How can a small helical protein grip a surface where aromatic and aliphatic side chains lie among charges and exposed backbone groups? Covering such a patch displaces water, so a binder has to fit the nonpolar parts while giving buried polar atoms new partners. The target here is a DUF3168 domain-containing protein from Corynebacterium, and the binder is a 92-residue minibinder.

Target sequence: MIQEIIDHVLAALKGAEIPATADVRNISAPGCFVTVTKILADVALSGSYTAEGSITCVVKDLGGLQDIKNLSGLADKVIPALHAANVWVKSVDTNHQATPPTGGTLPAIRINYEVAL

Starting binder sequence: SLRAAQLKEIEKHERLFARHLPEVAGIIREAFRKVKEALREDAFNVDEAAAELFDEFLEKLRRAGVSDDHVEQVRQFTENLIRFFREAAAKA

A model of the two together, with the target as the first chain:
Amino acid sequence: MIQEIIDHVLAALKGAEIPATADVRNISAPGCFVTVTKILADVALSGSYTAEGSITCVVKDLGGLQDIKNLSGLADKVIPALHAANVWVKSVDTNHQATPPTGGTLPAIRINYEVAL
Amino acid sequence: SLRAAQLKEIEKHERLFARHLPEVAGIIREAFRKVKEALREDAFNVDEAAAELFDEFLEKLRRAGVSDDHVEQVRQFTENLIRFFREAAAKA
Repeated sequence: MIQEIIDHVLAALKGAEIPATADVRNISAPGCFVTVTKILADVALSGSYTAEGSITCVVKDLGGLQDIKNLSGLADKVIPALHAANVWVKSVDTNHQATPPTGGTLPAIRINYEVAL
Repeated sequence: SLRAAQLKEIEKHERLFARHLPEVAGIIREAFRKVKEALREDAFNVDEAAAELFDEFLEKLRRAGVSDDHVEQVRQFTENLIRFFREAAAKA
């Protein structure tokens, strides 16, 4: 269930040639880190379930306006890739940071998504 | 069965849209009811379903005040659904 959802979202991103991982130790910049935050019990029962999660997209810290440009460019690739895979974009947190285990804090956006599988 | 897979995919889209756009749930359910009815009556035609889901349905959402961003996201998802139907028809 959770792994199936992660694999679906990763496939959507990788299919669009966007580096993506669900392992925080493998985060690369530019790239996306995929999580599942909630599984909704859907008793309306067409044999599917609904999941919520977040995708943290990071870029290299080049400073100032360049980081904003690079994050915008990454979002412009990520969002259509999600839509093509039936991943609904709920919101985008534009004032975000990510701190992988190594490499320090990176400029980020966080995309909050929902998908039914 | 093919019909069961088509109905399941239709219902997944309908529920997704109704959950995120509850103020227009009636419009969503009516549009998808027409498509489901055609499928159940063995009268399903993908081009007619596309016209209902792209031309009439999206216009009703716009007239009901749904934001351009939400209409665009609905449009992209209905395009995915129509692609699914066309791929299924090609296998038949």

The binder meets the target with helices 1 and 4, and each candidate adds one mutation to the best design so far. All structures and outcomes are computed, with nothing measured in a lab.

What happens when F77Y adds a hydroxyl to a ring on binder helix 4?

Result: The candidate comes out far behind the starting design in the prediction. F77 lies against target H83, N86, V87 and W88. Tyrosine keeps these contacts and adds hydrogen bonds to the backbone of N86, V87 and W88, so the contacts alone do not explain the drop.

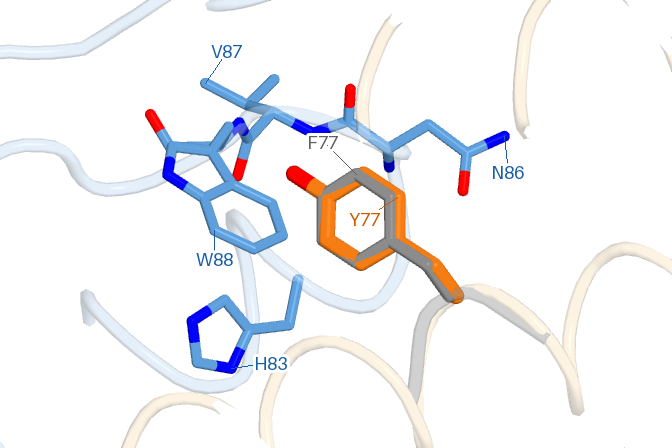
F77Y beside target H83, N86, V87 and W88, with the old side chain in gray, the new one in orange and target residues in blue. The close-ups each come from a single predicted structure, whose polar contacts are dashed; the text goes by what most predictions agree on, which may be fewer bonds.

How does a larger ring, F77W, fare at the same position?

Result: It is expected to hurt badly. Tryptophan still meets target N86, V87 and W88 but loses H83, and binder Q73, Q76 and N80 lose their hydrogen bonds to that histidine. The extra bulk may disturb how helix 4 sits.

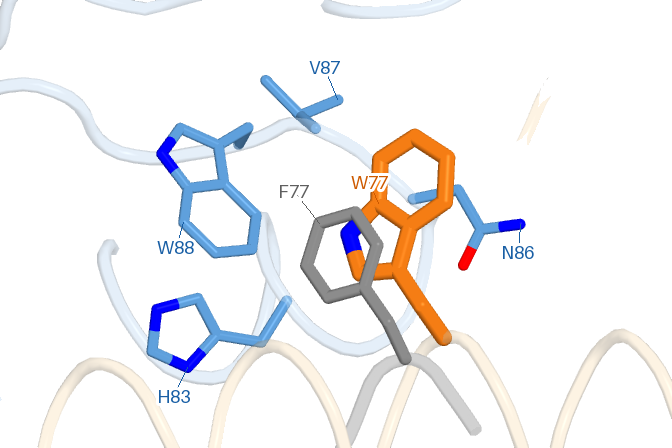
F77W with target H83, N86, V87 and W88.

What if F77D replaces the ring with a short acid?

Result: This candidate falls far behind in the prediction, and the binder cannot be placed reliably. A carboxylate is probably a poor substitute for the nonpolar face that phenylalanine offers target H83, N86, V87 and W88.

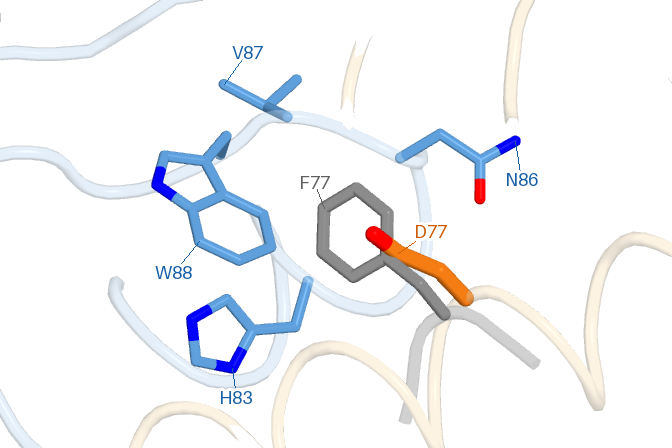
F77D near target H83, N86, V87 and W88.

Elsewhere on helix 4, what does V74K do?

Result: The mutation is expected to hurt greatly. Valine rests against target W88, whereas lysine yields no dependable model of the complex. A long, charged chain plausibly fits badly where a compact hydrophobic one meets the indole ring.

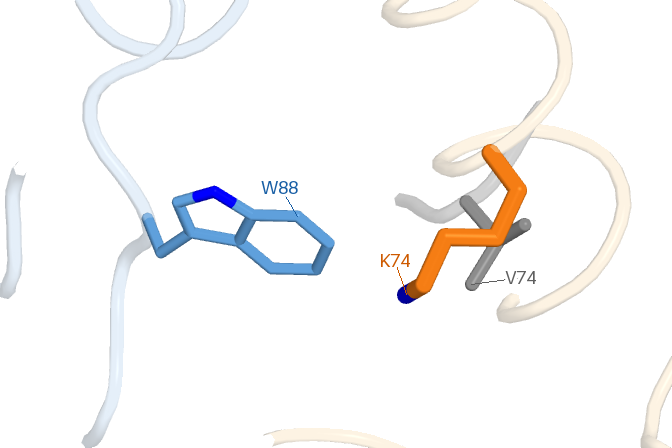
V74K beside target W88.

How does Q73F, an exchange of amide for aromatic ring on helix 4, compare?

Result: It comes out behind in the prediction. Glutamine touches target H83 and W88 and hydrogen-bonds to H83 and the V89 backbone. Phenylalanine keeps the packing but cannot make those bonds, and binder Q76 stops leaning on H83. New contacts from binder H13 to target N86, and from binder R15 and R19 to target T50, apparently do not compensate.

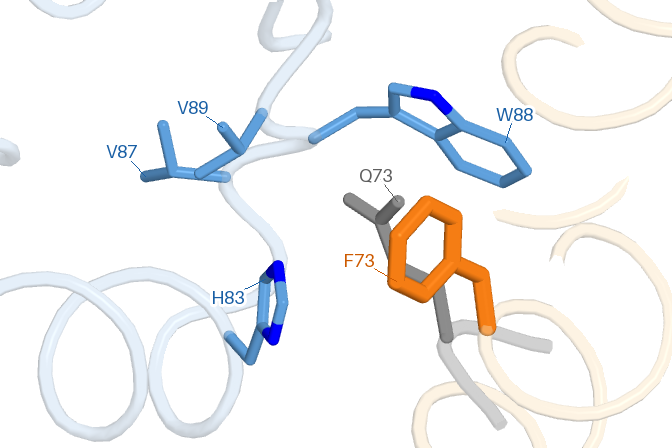
Q73F with target H83, V87, W88 and V89.

On helix 1, what follows from enlarging a hydrophobic side chain with L16F?

Result: The prediction is about level, and leucine stays. Leucine contacts target W88, while phenylalanine also reaches E114, V115 and A116. Touching more of the target does not automatically improve a design.

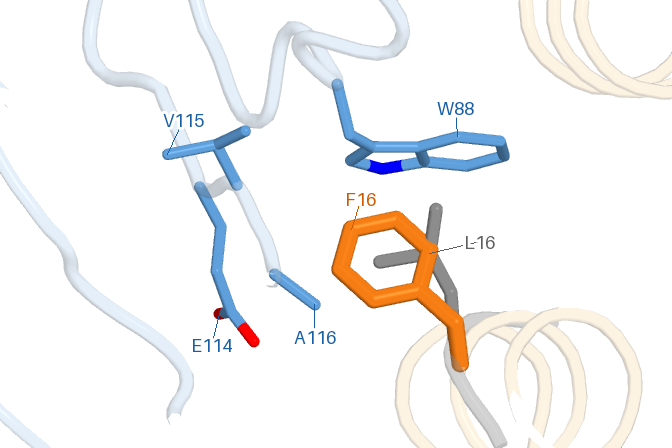
L16F with target W88, E114, V115 and A116.

What is the effect of reversing a helix 1 charge with E9K?

Result: Little change is predicted, and the mutation is not kept. Glutamate only grazes target N86, and lysine finds no lasting partner. The salt bridge from binder R15 to target D42 also disappears, without evident cost.

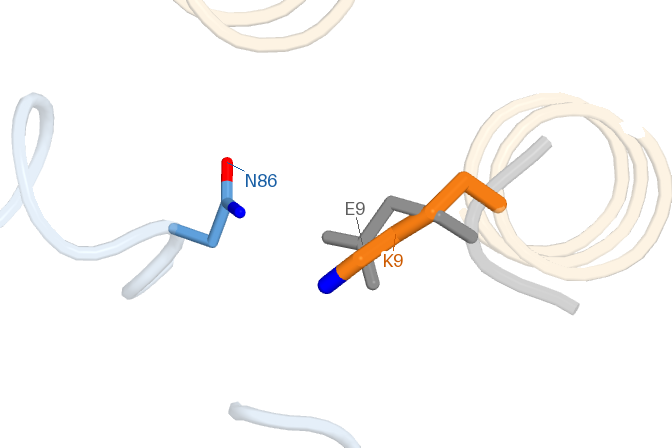
E9K near target N86.

Back on helix 4, how does the longer acid of F77E perform?

Result: It lands far behind in the prediction, with no trustworthy arrangement on the target. Despite its greater reach than aspartate, glutamate seems no more able to replace the ring's packing against target H83, N86, V87 and W88.

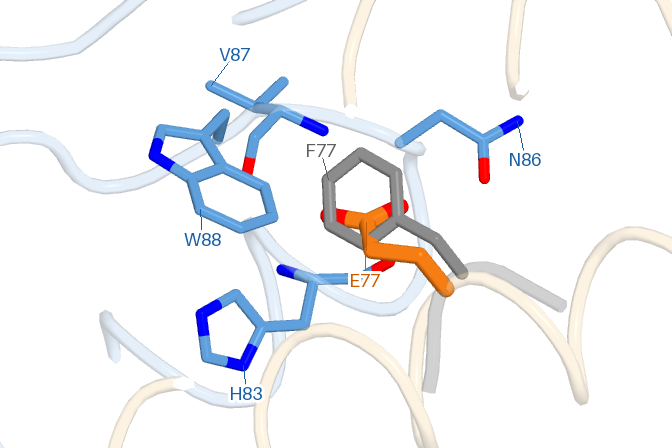
F77E alongside target H83, N86, V87 and W88.

What happens when F17M trades a helix 1 ring for a flexible chain?

Result: The candidate roughly ties in the prediction, so phenylalanine remains. Methionine gives up the ring's contact with target W88, and binder Q76 loses its hydrogen bond to target H83. A new bond from binder H13 to target N86 may offset these losses.

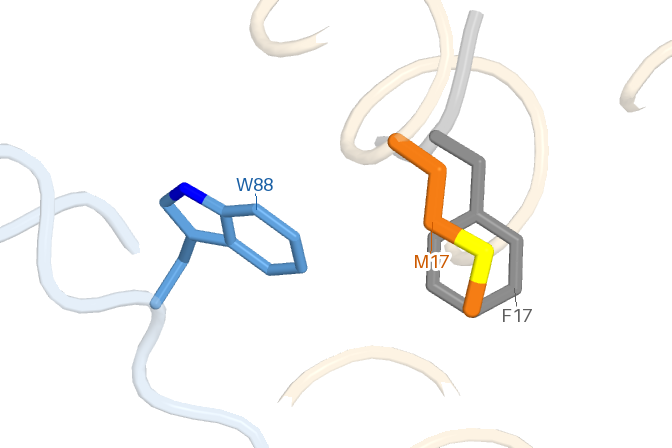
F17M beside target W88.

How does K8R, which preserves a positive charge on helix 1, turn out?

Result: It is expected to make little difference and is not carried forward. Lysine brushes target S46 and arginine brushes L45, suggesting that this position lies at the fringe of the interface.

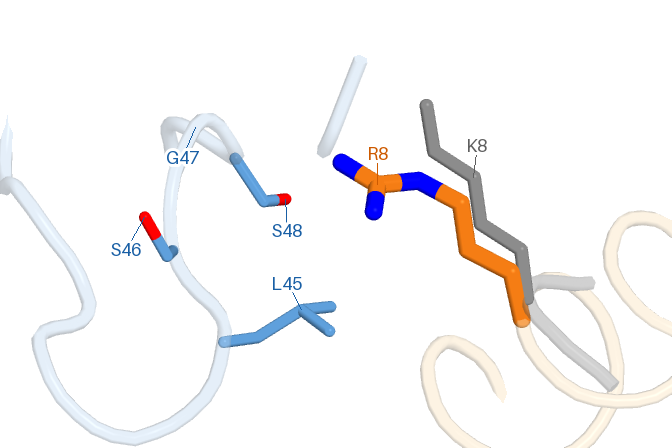
K8R near target L45, S46, G47 and S48.

What does neutralizing a helix 1 residue with R19Q do?

Result: It is expected to hurt. Arginine forms a salt bridge with target E114, which glutamine hardly reaches. Losing the charge pair is the likely cost.

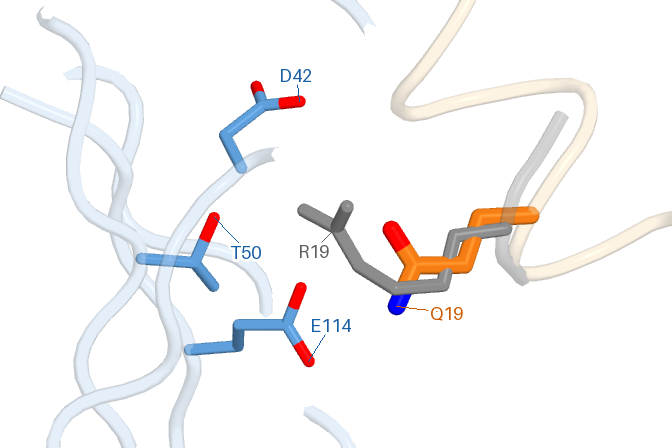
R19Q with target D42, T50 and E114.

What if N80A trims a helix 4 amide to a methyl group?

Result: The prediction puts this candidate far behind, and its placement is uncertain. Asparagine hydrogen-bonds to the target's H83 backbone and to N86 while nestling against A84 and N86. Alanine's side chain cannot form such bonds, which may be what holds this end of the helix in position.

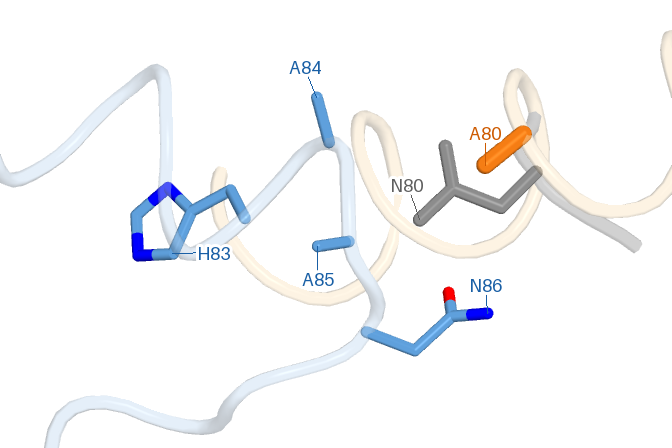
N80A with target H83, A84, A85 and N86.

How does a neutral polar side chain fare on helix 4 in F77N?

Result: It is expected to hurt severely, and no convincing complex emerges to replace the ring's contacts with target H83, N86, V87 and W88. Charge alone therefore cannot explain the losses here. Taken with the acids, tyrosine and tryptophan, this suggests a preference for both the size and the nonpolar character of phenylalanine.

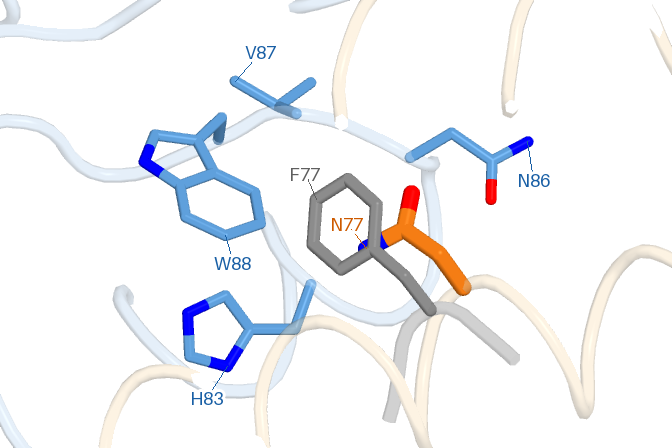
F77N beside target H83, N86, V87 and W88.

What comes of placing a phenol on helix 1 with L16Y?

Result: The candidate comes out behind in the prediction. Tyrosine retains leucine's contact with target W88, adds V115 and A116, and hydrogen-bonds to the E114 and V115 backbone. Binder H20 also gains a bond to W88. Since phenylalanine is tolerated here, accommodating the hydroxyl may cost more than its bonds return.

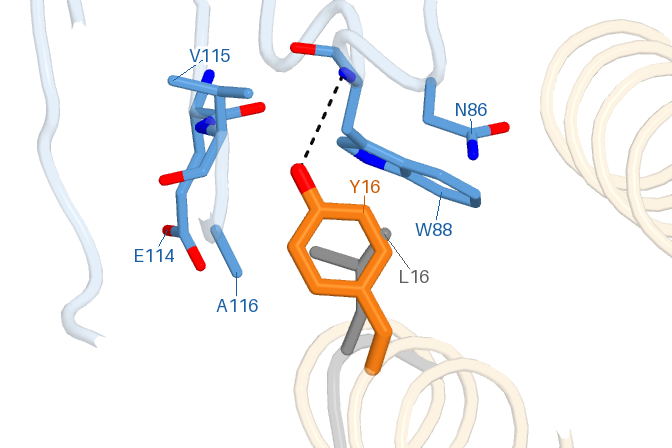
L16Y with target N86, W88, E114, V115 and A116.

How does R19L, a switch from charged to hydrophobic on helix 1, compare?

Result: It trails in the prediction. Leucine settles against target T50 and forfeits the salt bridge to E114. Binder R15 also loses its bridge to target D42, and binder L16 its contact with target W88. Both replacements of R19 point to the value of a positive charge opposite E114.

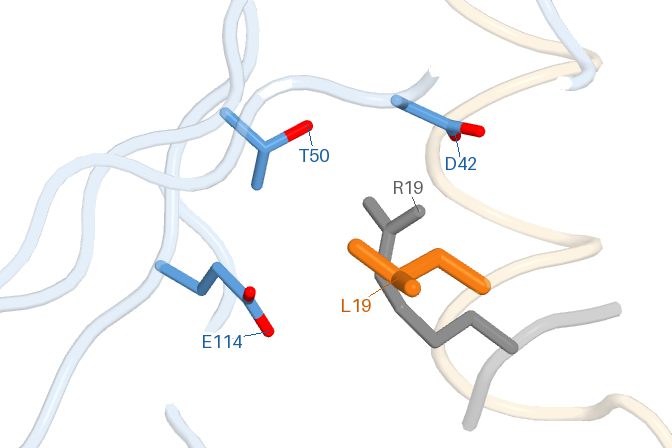
R19L near target D42, T50 and E114.

What happens when K12A shortens a helix 1 side chain?

Result: The mutation is expected to hurt. Lysine lies along target A116 and L117, while alanine makes no stable contact, and the bridge from binder R15 to target D42 is lost. E9K loses that bridge without penalty, so the missing packing is the likelier cause.

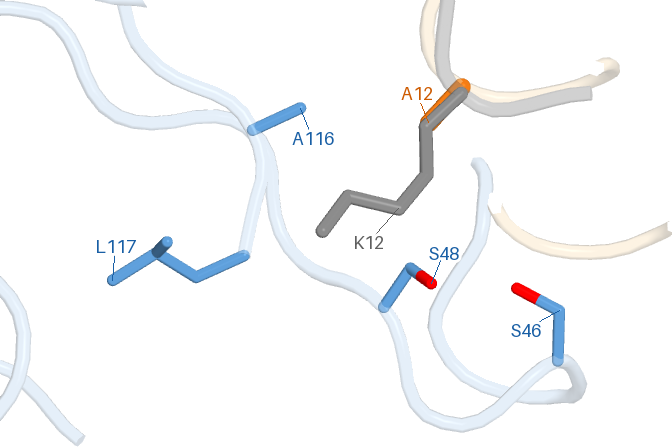
K12A with target S46, S48, A116 and L117.

What does introducing an acid on helix 4 with H70D do?

Result: It comes out ahead in the prediction and becomes the best design so far. Histidine and aspartate both only skim target W88, so the contacts leave the gain unexplained.

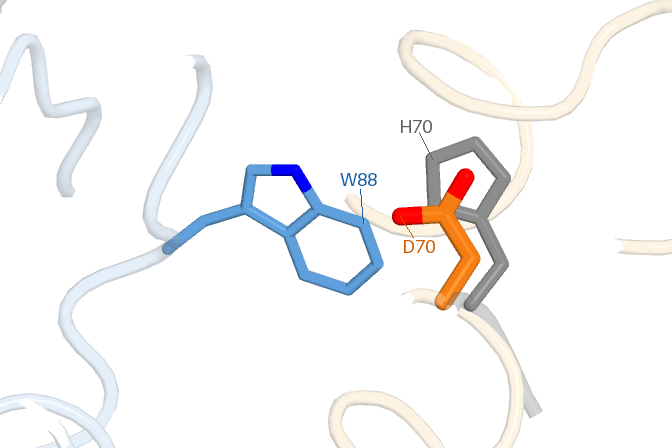
H70D near target W88.

With H70D in place, how does H20N on helix 1 fare?

Result: It is expected to help and is kept. Histidine presses against target W88, K90 and E114 and hydrogen-bonds to E114. Asparagine preserves that bond and the W88 contact. Binder L21 now reaches target W88 and binder L16 reaches E114, although binder N80 loses its contact with target A84. The smaller amide may let its neighbors settle closer.

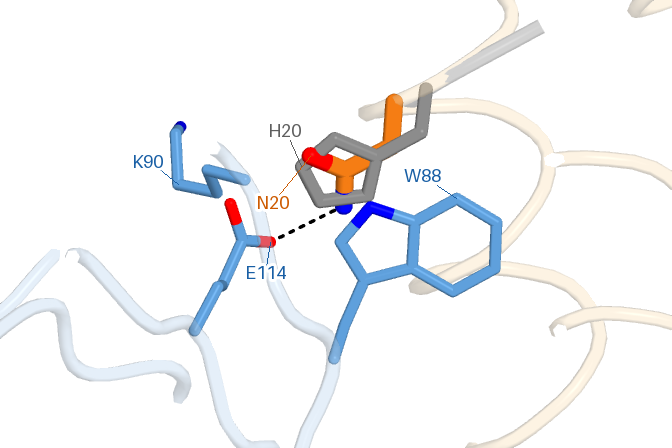
H20N with target W88, K90 and E114.

Added to H70D and H20N, what is the effect of D69F on helix 4?

Result: The candidate moves ahead in the prediction, and the mutation is retained. Aspartate has no consistent partner on the target, whereas phenylalanine covers target I79 and V89. Burying these aliphatic side chains probably outweighs the loss of binder L16's contact with target E114.

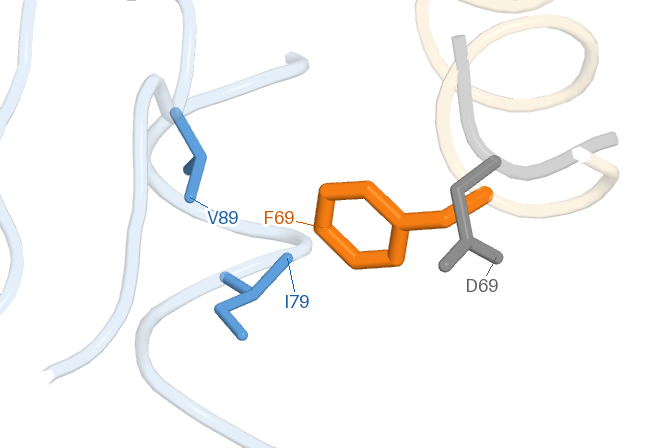
D69F beside target I79 and V89.

The best design overall combines H20N, D69F and H70D. It comes out far ahead of the starting design in the prediction, with a confidently modelled interface.

Final binder sequence: SLRAAQLKEIEKHERLFARNLPEVAGIIREAFRKVKEALREDAFNVDEAAAELFDEFLEKLRRAGVSDFDVEQVRQFTENLIRFFREAAAKA

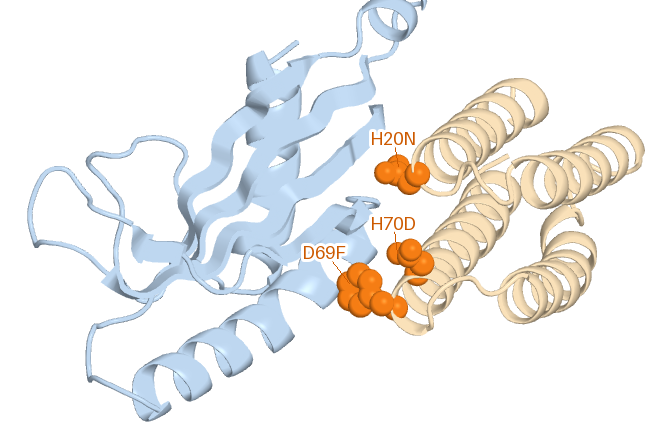
The whole final complex, with the target in pale blue, the binder in pale orange and the side chains changed by H20N, D69F and H70D as orange spheres.

What, then, does this target want from a binder? The predictions favor a largely nonpolar cradle around target W88, formed by binder L16, F17, L21, V74 and F77. Position 77 prefers phenylalanine to every alternative tried, and position 74 strongly prefers valine to lysine. Positions 16 and 17 tolerate the other nonpolar residues tested, while a ring at 69 extends the hydrophobic contact to target I79 and V89.

Around that core, the predictions favor well-placed amides on the binder: Q73 for target H83 and the V89 backbone, N80 for the H83 backbone and N86, and N20 for E114 and, in the final model, K90. They also favor arginine at binder position 19 opposite target E114, lysine's long chain at 12 against target L117, and, for unclear reasons, aspartate at 70.

The changes they disfavor are polarity or extra bulk at binder position 77, lysine at 74, tyrosine at 16, shortening the side chain at 12, and removing the charge at 19 or the hydrogen-bonding amides at 73 and 80.